Student: The target is Nonstructural protein, with this sequence: MTPPTATQLAEEVKRLAAEYPDKQAACQYFESDTGEPCCIVGHALAKFGYTYADAAKRQWNTGVDVGELFHKGVIALGDGESYDLLDGLREVQSAQDDGLPWGEAVKALSE

The starting minibinder is: VNPRRELRFFLRQAERILERNDVPSEEFLRRYAEVYRRDGGYLSSEERELFELAYREGVRRYREAAR

The two are predicted to dock like this:
Amino acid sequence: MTPPTATQLAEEVKRLAAEYPDKQAACQYFESDTGEPCCIVGHALAKFGYTYADAAKRQWNTGVDVGELFHKGVIALGDGESYDLLDGLREVQSAQDDGLPWGEAVKALSE
Amino acid sequence: VNPRRELRFFLRQAERILERNDVPSEEFLRRYAEVYRRDGGYLSSEERELFELAYREGVRRYREAAR
């Protein structure tokens, strides 16, 4: 599997937040009970083919931010993409973890 | 690109690699080495030691996982 780029991930995160602006989620990528995506980044990763089994096997389902996903090779940084985009995605996670709905959390990418 | 921000990003990842026993990807290790070679002169001696330790450990883990 080719990892999605930070841009691809950010585009899907923006799409999800636009479609479901009032949605709120827990601090994990996938629900361990059902295997379904949970947080907004988890939903975006699922679109690119990741599953709960992938996250559990590689120990990134909880307690791992987007910068760590990059160093683990779960996401990629394309040519010319800025590390600031990874920080922006991490800020979306932080806002979501603080309880903000997706439509508000996604504003971290508008900087 | 601001070299100070880029170095800080990689220093943060270096700390995470050492704390969590993570296996870094080949792409990450290539970028890590390039940034260190290019801009490592801006780092303190303590920061360079951390950067080098995490790189050495990351490479060791990557090679072990690839066997």
């Amino acid at each position: 599997m080719t990892p999605p780029t930070a841009t691809q991930l950010a585009e899907e995160v923006k799409r999800l937040a636009a479609e479901y602006p009032d949605k709120q989620a827990a601090c994990q990528y996938f629900e361990s009970d059902t295997g379904e995506p949970c947080c907004i980044v988890g939903h975006a990763l699922a679109k690119f083919g990741y599953t709960y089994a992938d996250a559990a096997k590689r120990q990134w389902n909880t307690g791992v931010d987007v910068g760590e996903l990059f160093h683990k090779g779960v996401i990629a940084l394309g040519d010319g993409e800025s590390y600031d985009l990874l920080d922006g995605l991490r800020e979306v996670q932080s806002a979501q973890d603080d309880g903000l709905p997706w439509g508000e959390a996604v504003k971290a990418l508008s900087e | 690109v601001n070299p100070r921000r880029e170095l800080r990003f990689f220093l943060r990842q270096a700390e995470r690699i050492l704390e969590r026993n993570d296996v870094p990807s080949e792409e990450f290790l290539r970028r890590y080495a390039e940034v260190y070679r290019r801009d490592g002169g801006y780092l303190s001696s303590e920061e360079r030691e951390l950067f080098e330790l995490a790189y050495r450990e990351g490479v060791r883990r990557y090679r072990e996982a690839a066997r």

Tutor: All the structures and binding outcomes here are predicted rather than measured.

Student: Does changing the binder's R to F at position 16 and P to D at position 24 leave binding intact?

Tutor: No, it impairs predicted binding. R16, in helix 1, lies against target E68 and forms a salt bridge with it, while loop residue P24 only grazes target H71. The variant has no reliable bound structure. Phenylalanine cannot pair with a charge, which may be the cost.

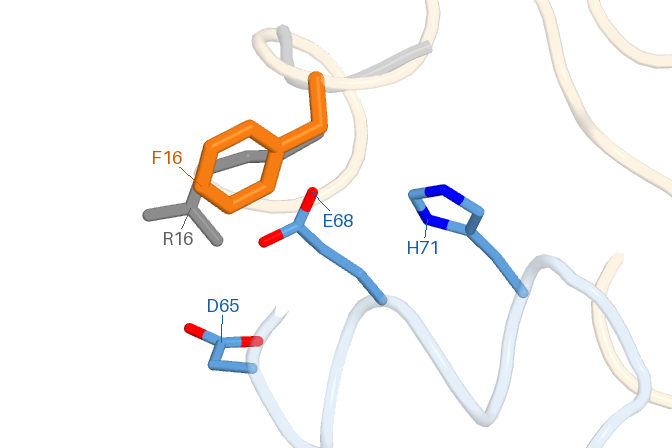
R to F at position 16 near target D65, E68 and H71, with the old side chain gray, the new one orange and target residues blue. Each close-up shows one of several predicted models, with close polar atoms joined by dashes; the text goes by what most predictions agree on, which may be fewer bonds.

Student: What's the binding verdict on E to F at position 6 with F to A at position 28?

Tutor: Unfavorable: weaker predicted binding. E6 rests on target Y83, and F28, in helix 2, sits against target F70 and H71. The variant cannot be placed confidently. Alanine probably leaves a gap where the ring was, though either mutation could be responsible.

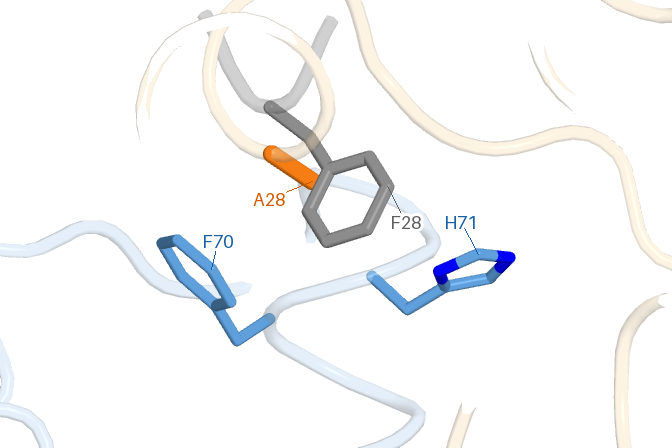
F to A at position 28, beside target F70 and H71.

Student: Is the effect on affinity of F to Q at position 10 and Q to N at position 13 positive, negative, or null?

Tutor: Negative, as modelled. In the parent sequence, F10 contacts target Y83, while Q13 touches target G67 and hydrogen bonds to target H71. The new contacts are uncertain, but glutamine offers less hydrophobic surface, and asparagine may be too short to reach the histidine.

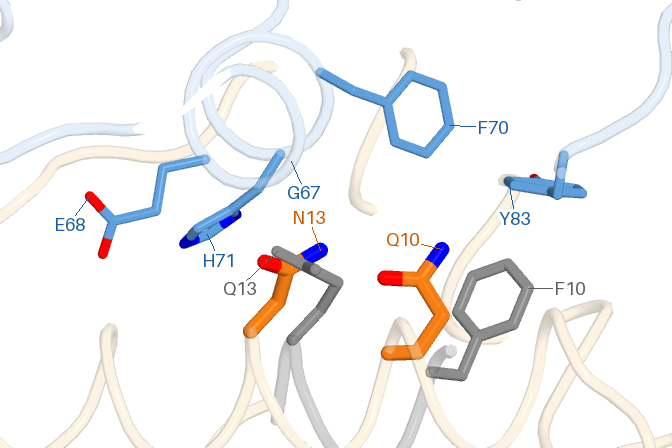
Q to N at position 13 and F to Q at position 10, with target G67, H71 and Y83.

Student: Tell me if E to A at position 27 with F to I at position 28 compromises binding.

Tutor: Yes, predicted binding is compromised, and no dependable complex emerges. E27 only brushes target F70, A76 and L77, so suspicion falls more on losing F28. Isoleucine is hydrophobic too, but its branched shape may fit target F70 and H71 less well than a flat ring.

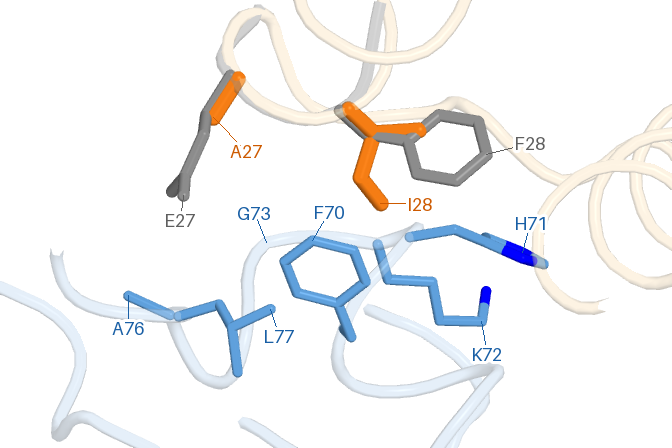
F to I at position 28 and E to A at position 27, overlaid on the parent's pose near target F70, H71, A76 and L77.

Student: Where does the variant with Q to R at position 13 and R to E at position 20 stand relative to the parent sequence?

Tutor: Behind it in predicted binding, with its placement unresolved. R20 forms a salt bridge with target E68 and a hydrogen bond to the backbone of target G63. Glutamate there could repel E68, and replacing Q13 may also disturb the bond to target H71.

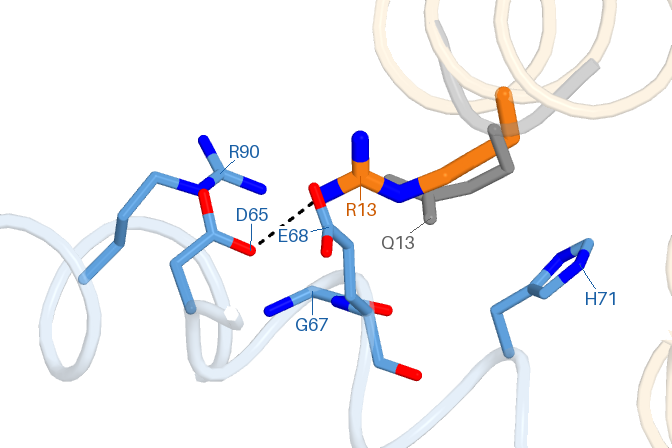
Q to R at position 13, near target G67, E68 and H71.

Student: Which direction does binding move with F to P at position 10 and R to A at position 31?

Tutor: Downward, in a prediction that settles on no clear arrangement. R31 lies against target L77 and hydrogen bonds to its backbone and to target Y83. Alanine cannot make those bonds, while proline removes the F10 ring from Y83 and may distort helix 1.

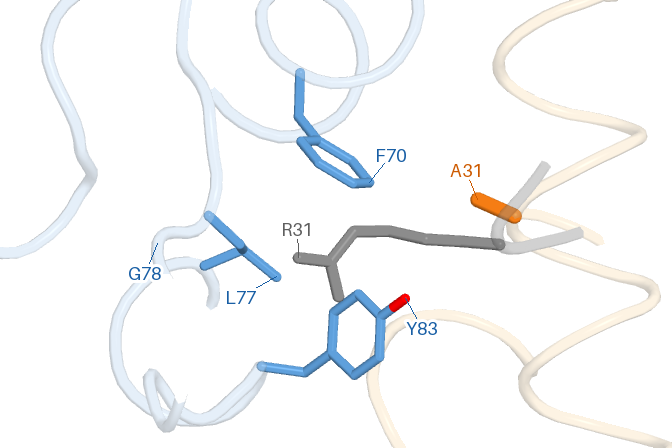
R to A at position 31, with target F70, L77, G78 and Y83.

Student: Does E to N at position 27 with R to Y at position 31 leave binding intact?

Tutor: Yes, and it greatly improves predicted binding. Where E27 hardly reached the target, N27 rests on target A76 and hydrogen bonds to the backbone of target L77. Y31 gives up arginine's hydrogen bonds but packs against target F70 and L77 and bonds to the backbone of target G78. Binder F10 also shifts from target Y83 to F70, while binder R20 and D22 lose hydrogen bonds.

Neutral side chains that both pack and hydrogen bond seem to suit this patch of hydrophobic groups and exposed backbone. Neither mutation can take sole credit, and both enter the parent sequence.

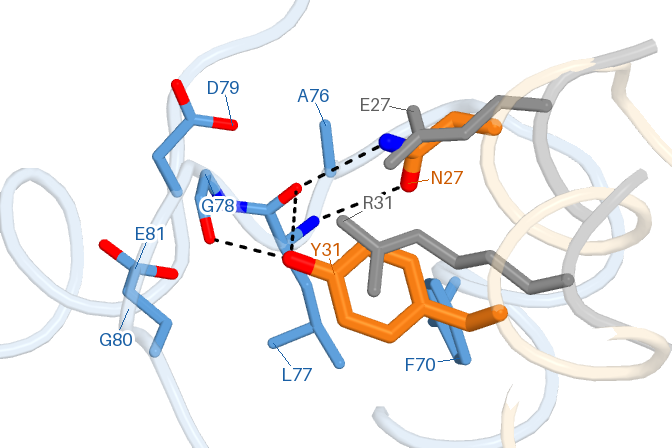
R to Y at position 31 and E to N at position 27, with target F70, A76, L77 and G78.

Student: What's the verdict on E to Y at position 6 and F to Y at position 28?

Tutor: Unfavorable: much weaker predicted binding. Y6 keeps the contact with target Y83 and adds packing and a hydrogen bond to target D84. Y28 still meets target F70 and H71, though binder Q13 loses its bond to H71. These contacts don't readily explain so large a drop.

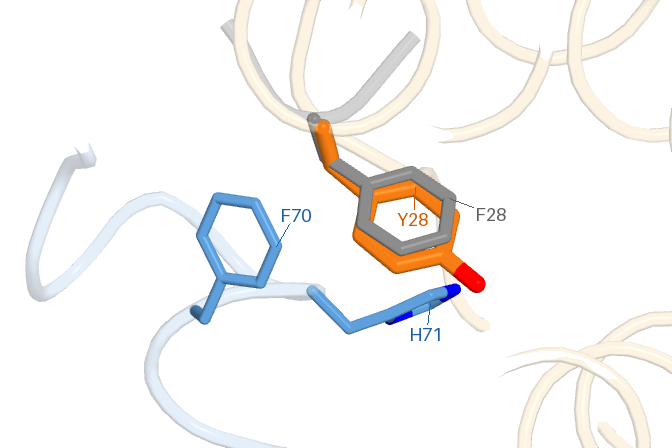
F to Y at position 28, beside target F70 and H71.

Student: Is the effect of Q to K at position 13 and Y to F at position 31 positive, negative, or null?

Tutor: Negative for computed affinity. K13 trades glutamine's contacts with target H71 for a salt bridge to target E68. F31 stays against target F70 and L77 but lacks the hydroxyl that bonds to target G78. Either lost hydrogen bond may outweigh the new charge pair.

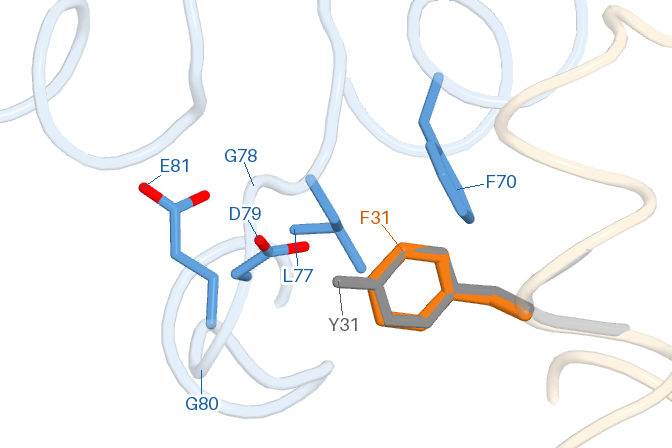
Y to F at position 31, with target F70, L77 and G78.

Student: Tell me if F to L at position 10 with R to K at position 16 compromises binding.

Tutor: No, predicted binding is about the same. L10 loses the contact with target F70, and binder Y31 loses its backbone hydrogen bond. K16, however, keeps the salt bridge to target E68 and adds one to target D65. Gains and losses may cancel, and the parent sequence stays.

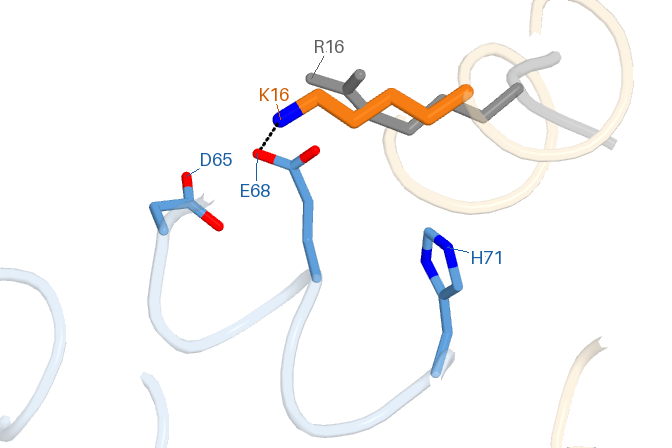
R to K at position 16, near target D65, E68 and H71.

Student: Where does the variant with R to K at position 5 and F to L at position 28 stand?

Tutor: Far behind the parent sequence in predicted binding, with no trustworthy placement. R5 pairs with target D87, and lysine preserves its charge. Leucine removes the aromatic ring facing target F70 and H71, making it the likelier cause, although this variant cannot separate them.

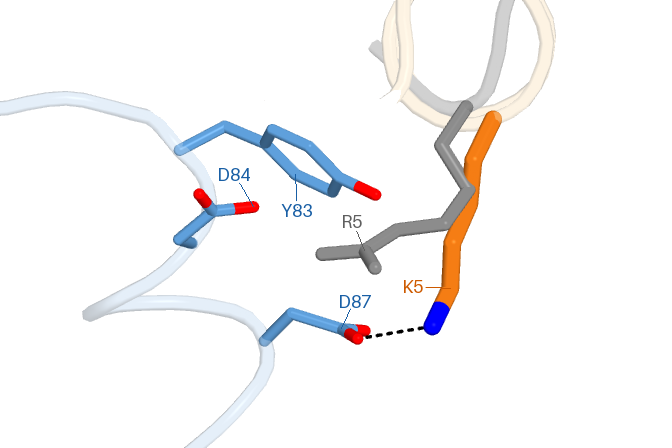
R to K at position 5, near target Y83, D84 and D87.

Student: Which way does binding move with N to E at position 2 and R to T at position 5?

Tutor: Downward, by prediction. N2 only skims target D84, and E2 makes no lasting contact. T5 loses the salt bridge to target D87 and just brushes target Y83, suggesting that this acidic stretch prefers a long, positive side chain.

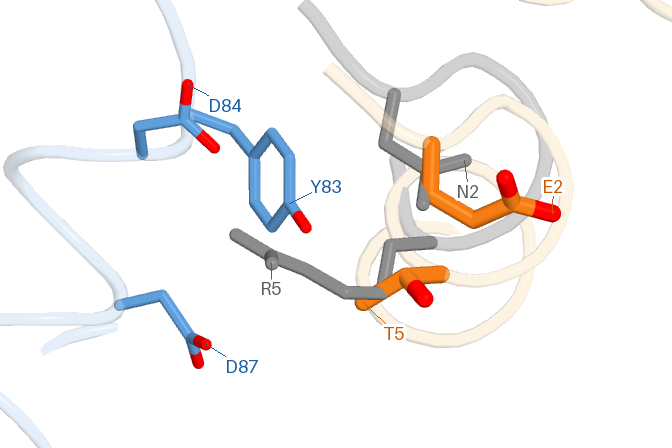
R to T at position 5 and N to E at position 2, with target Y83, D84 and D87.

Student: Does V to S at position 1 with R to K at position 5 leave binding intact?

Tutor: Yes, and it is predicted to improve it. K5 keeps the salt bridge to target D87, and S1, like valine, scarcely reaches the target, so the local contacts don't explain the gain. Elsewhere, binder Q13 regains contact with target G67, and binder D22 again packs and hydrogen bonds with target H71. Both mutations join the parent sequence. Lysine's acceptance here also points to L28 as the earlier problem.

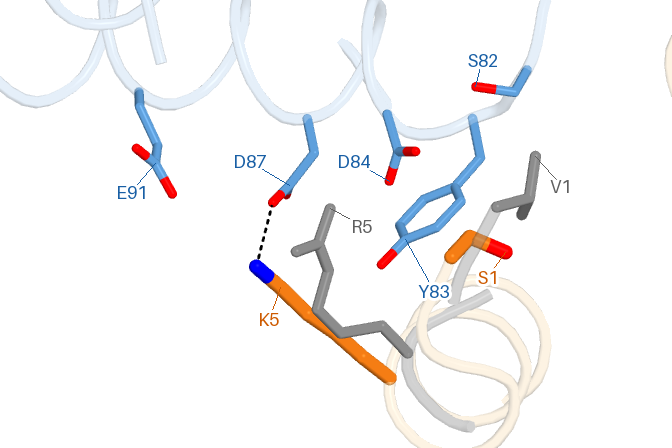
R to K at position 5 and V to S at position 1, with target S82, D84 and D87.

Student: What's the verdict on K to Y at position 5 and S to R at position 25?

Tutor: Unfavorable: far weaker predicted binding, without a credible bound structure. Tyrosine cannot form the salt bridge to target D87. S25 bonds backbone to backbone with target H71, which arginine could in principle do too, but its bulk might disturb the binder's loop.

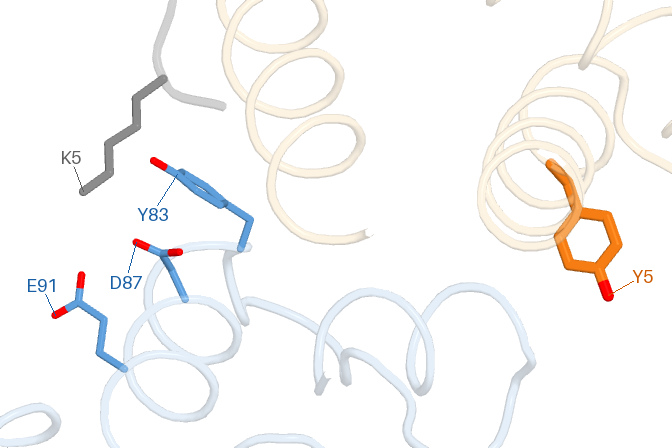
K to Y at position 5, overlaid on the parent's pose near target Y83, D87 and E91.

Student: Is the effect of Q to F at position 13 and R to M at position 16 positive, negative, or null?

Tutor: Negative for expected affinity. F13 spreads over target G67, E68 and H71 but loses glutamine's hydrogen bond. M16 still touches target E68, without arginine's salt bridges to it and to target D65. Packing alone seems a poor substitute for these polar interactions.

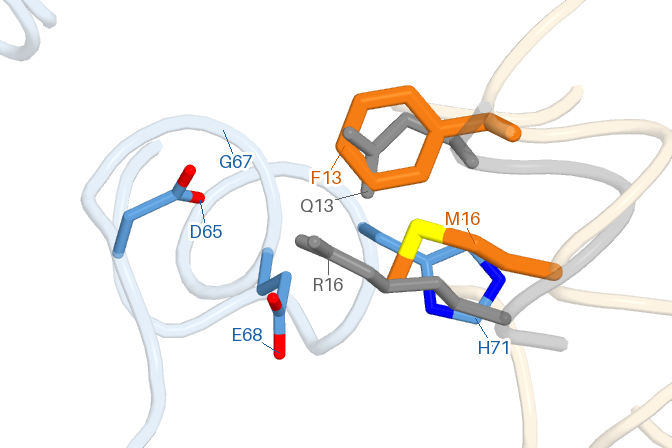
Q to F at position 13 and R to M at position 16, with target D65, G67, E68 and H71.

Student: Tell me if Q to F at position 13 with D to S at position 22 compromises binding.

Tutor: Yes, modelled binding is compromised. F13 again swaps a hydrogen bond for broader packing. In the loop, S22 still bonds to target H71 but no longer packs against it or forms a salt bridge with target K72. Binder R20 also loses its pairing with target E68.

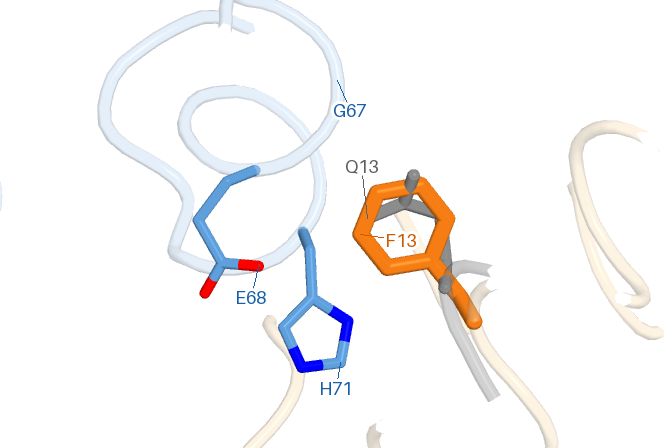
Q to F at position 13, with target G67, E68 and H71.

Student: Where does the variant with Q to F at position 13 and Y to L at position 42 stand?

Tutor: About level with the parent sequence in predicted binding, so neither mutation is kept. Position 42 has no stable target contact with either residue. F13 covers target G67, E68 and H71, perhaps offsetting the lost polar contacts. This suggests that M16 and S22 were the costlier mutations in the preceding variants.

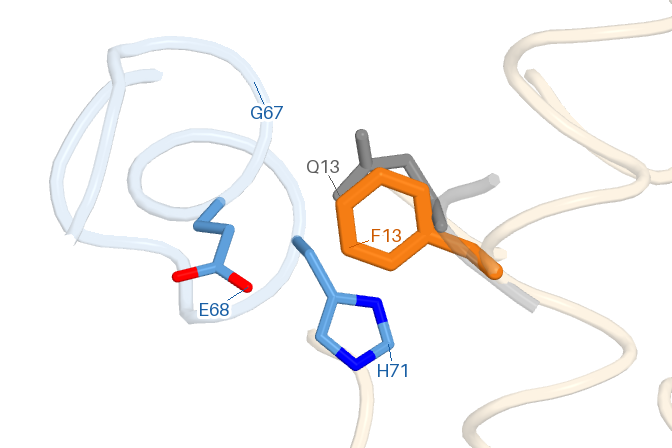
Q to F at position 13, beside target G67, E68 and H71.

Student: Which direction does binding move with Q to Y at position 13 and Y to D at position 31?

Tutor: Sharply downward in the prediction, and the new contacts cannot be read reliably. Aspartate replaces the ring on target F70 and L77 with a charge, and is probably too short to reach target G78. Position 13 seems to tolerate phenylalanine, so D31 is the stronger suspect, though Y13 may contribute.

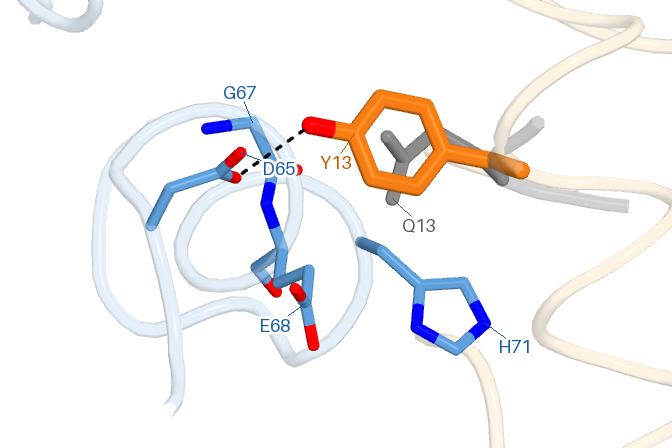
Q to Y at position 13, near target D65, G67, E68 and H71.

Student: Which design is best overall?

Tutor: The one with V to S at position 1, R to K at position 5, E to N at position 27 and R to Y at position 31. It has a confidently modelled interface and is predicted to bind far better than the start.

Its sequence is: SNPRKELRFFLRQAERILERNDVPSENFLRYYAEVYRRDGGYLSSEERELFELAYREGVRRYREAAR

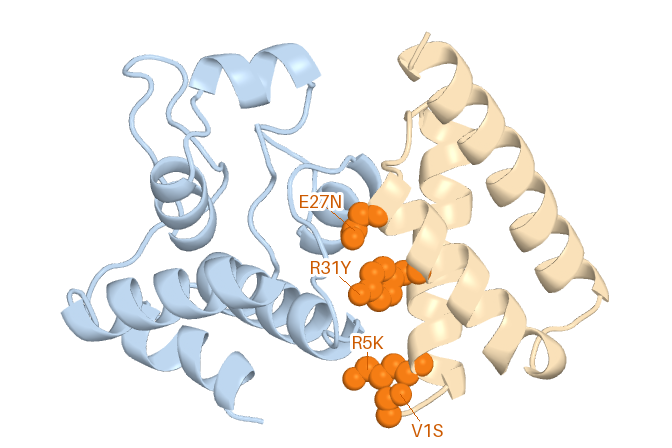
The final complex, with the target pale blue, the binder pale orange and side chains that differ from the start as orange spheres.

Student: What does this target want from a binder?

Tutor: The predictions favor a hydrophobic center, with binder F9, F10, I17 and F28 around target F70 and H71. Beside it, they favor N27 and Y31 together, packing on the target's A76 to G78 loop and hydrogen bonding to its backbone. Binder Q13 and the backbone of S25 bond to target H71.

Around that center, they favor complementary charges: lysine at position 5 for target D87, positive side chains at 16 and 20 for the target's D65 and E68 patch, and aspartate at 22 for target K72. Leucine at 10, phenylalanine at 13 and lysine at 16 appear tolerable.

They disfavor removing those charges, putting alanine or aspartate at 31, or replacing F28 with alanine, isoleucine, leucine or even tyrosine. Because the mutations come in pairs, each preference at a single position remains an inference.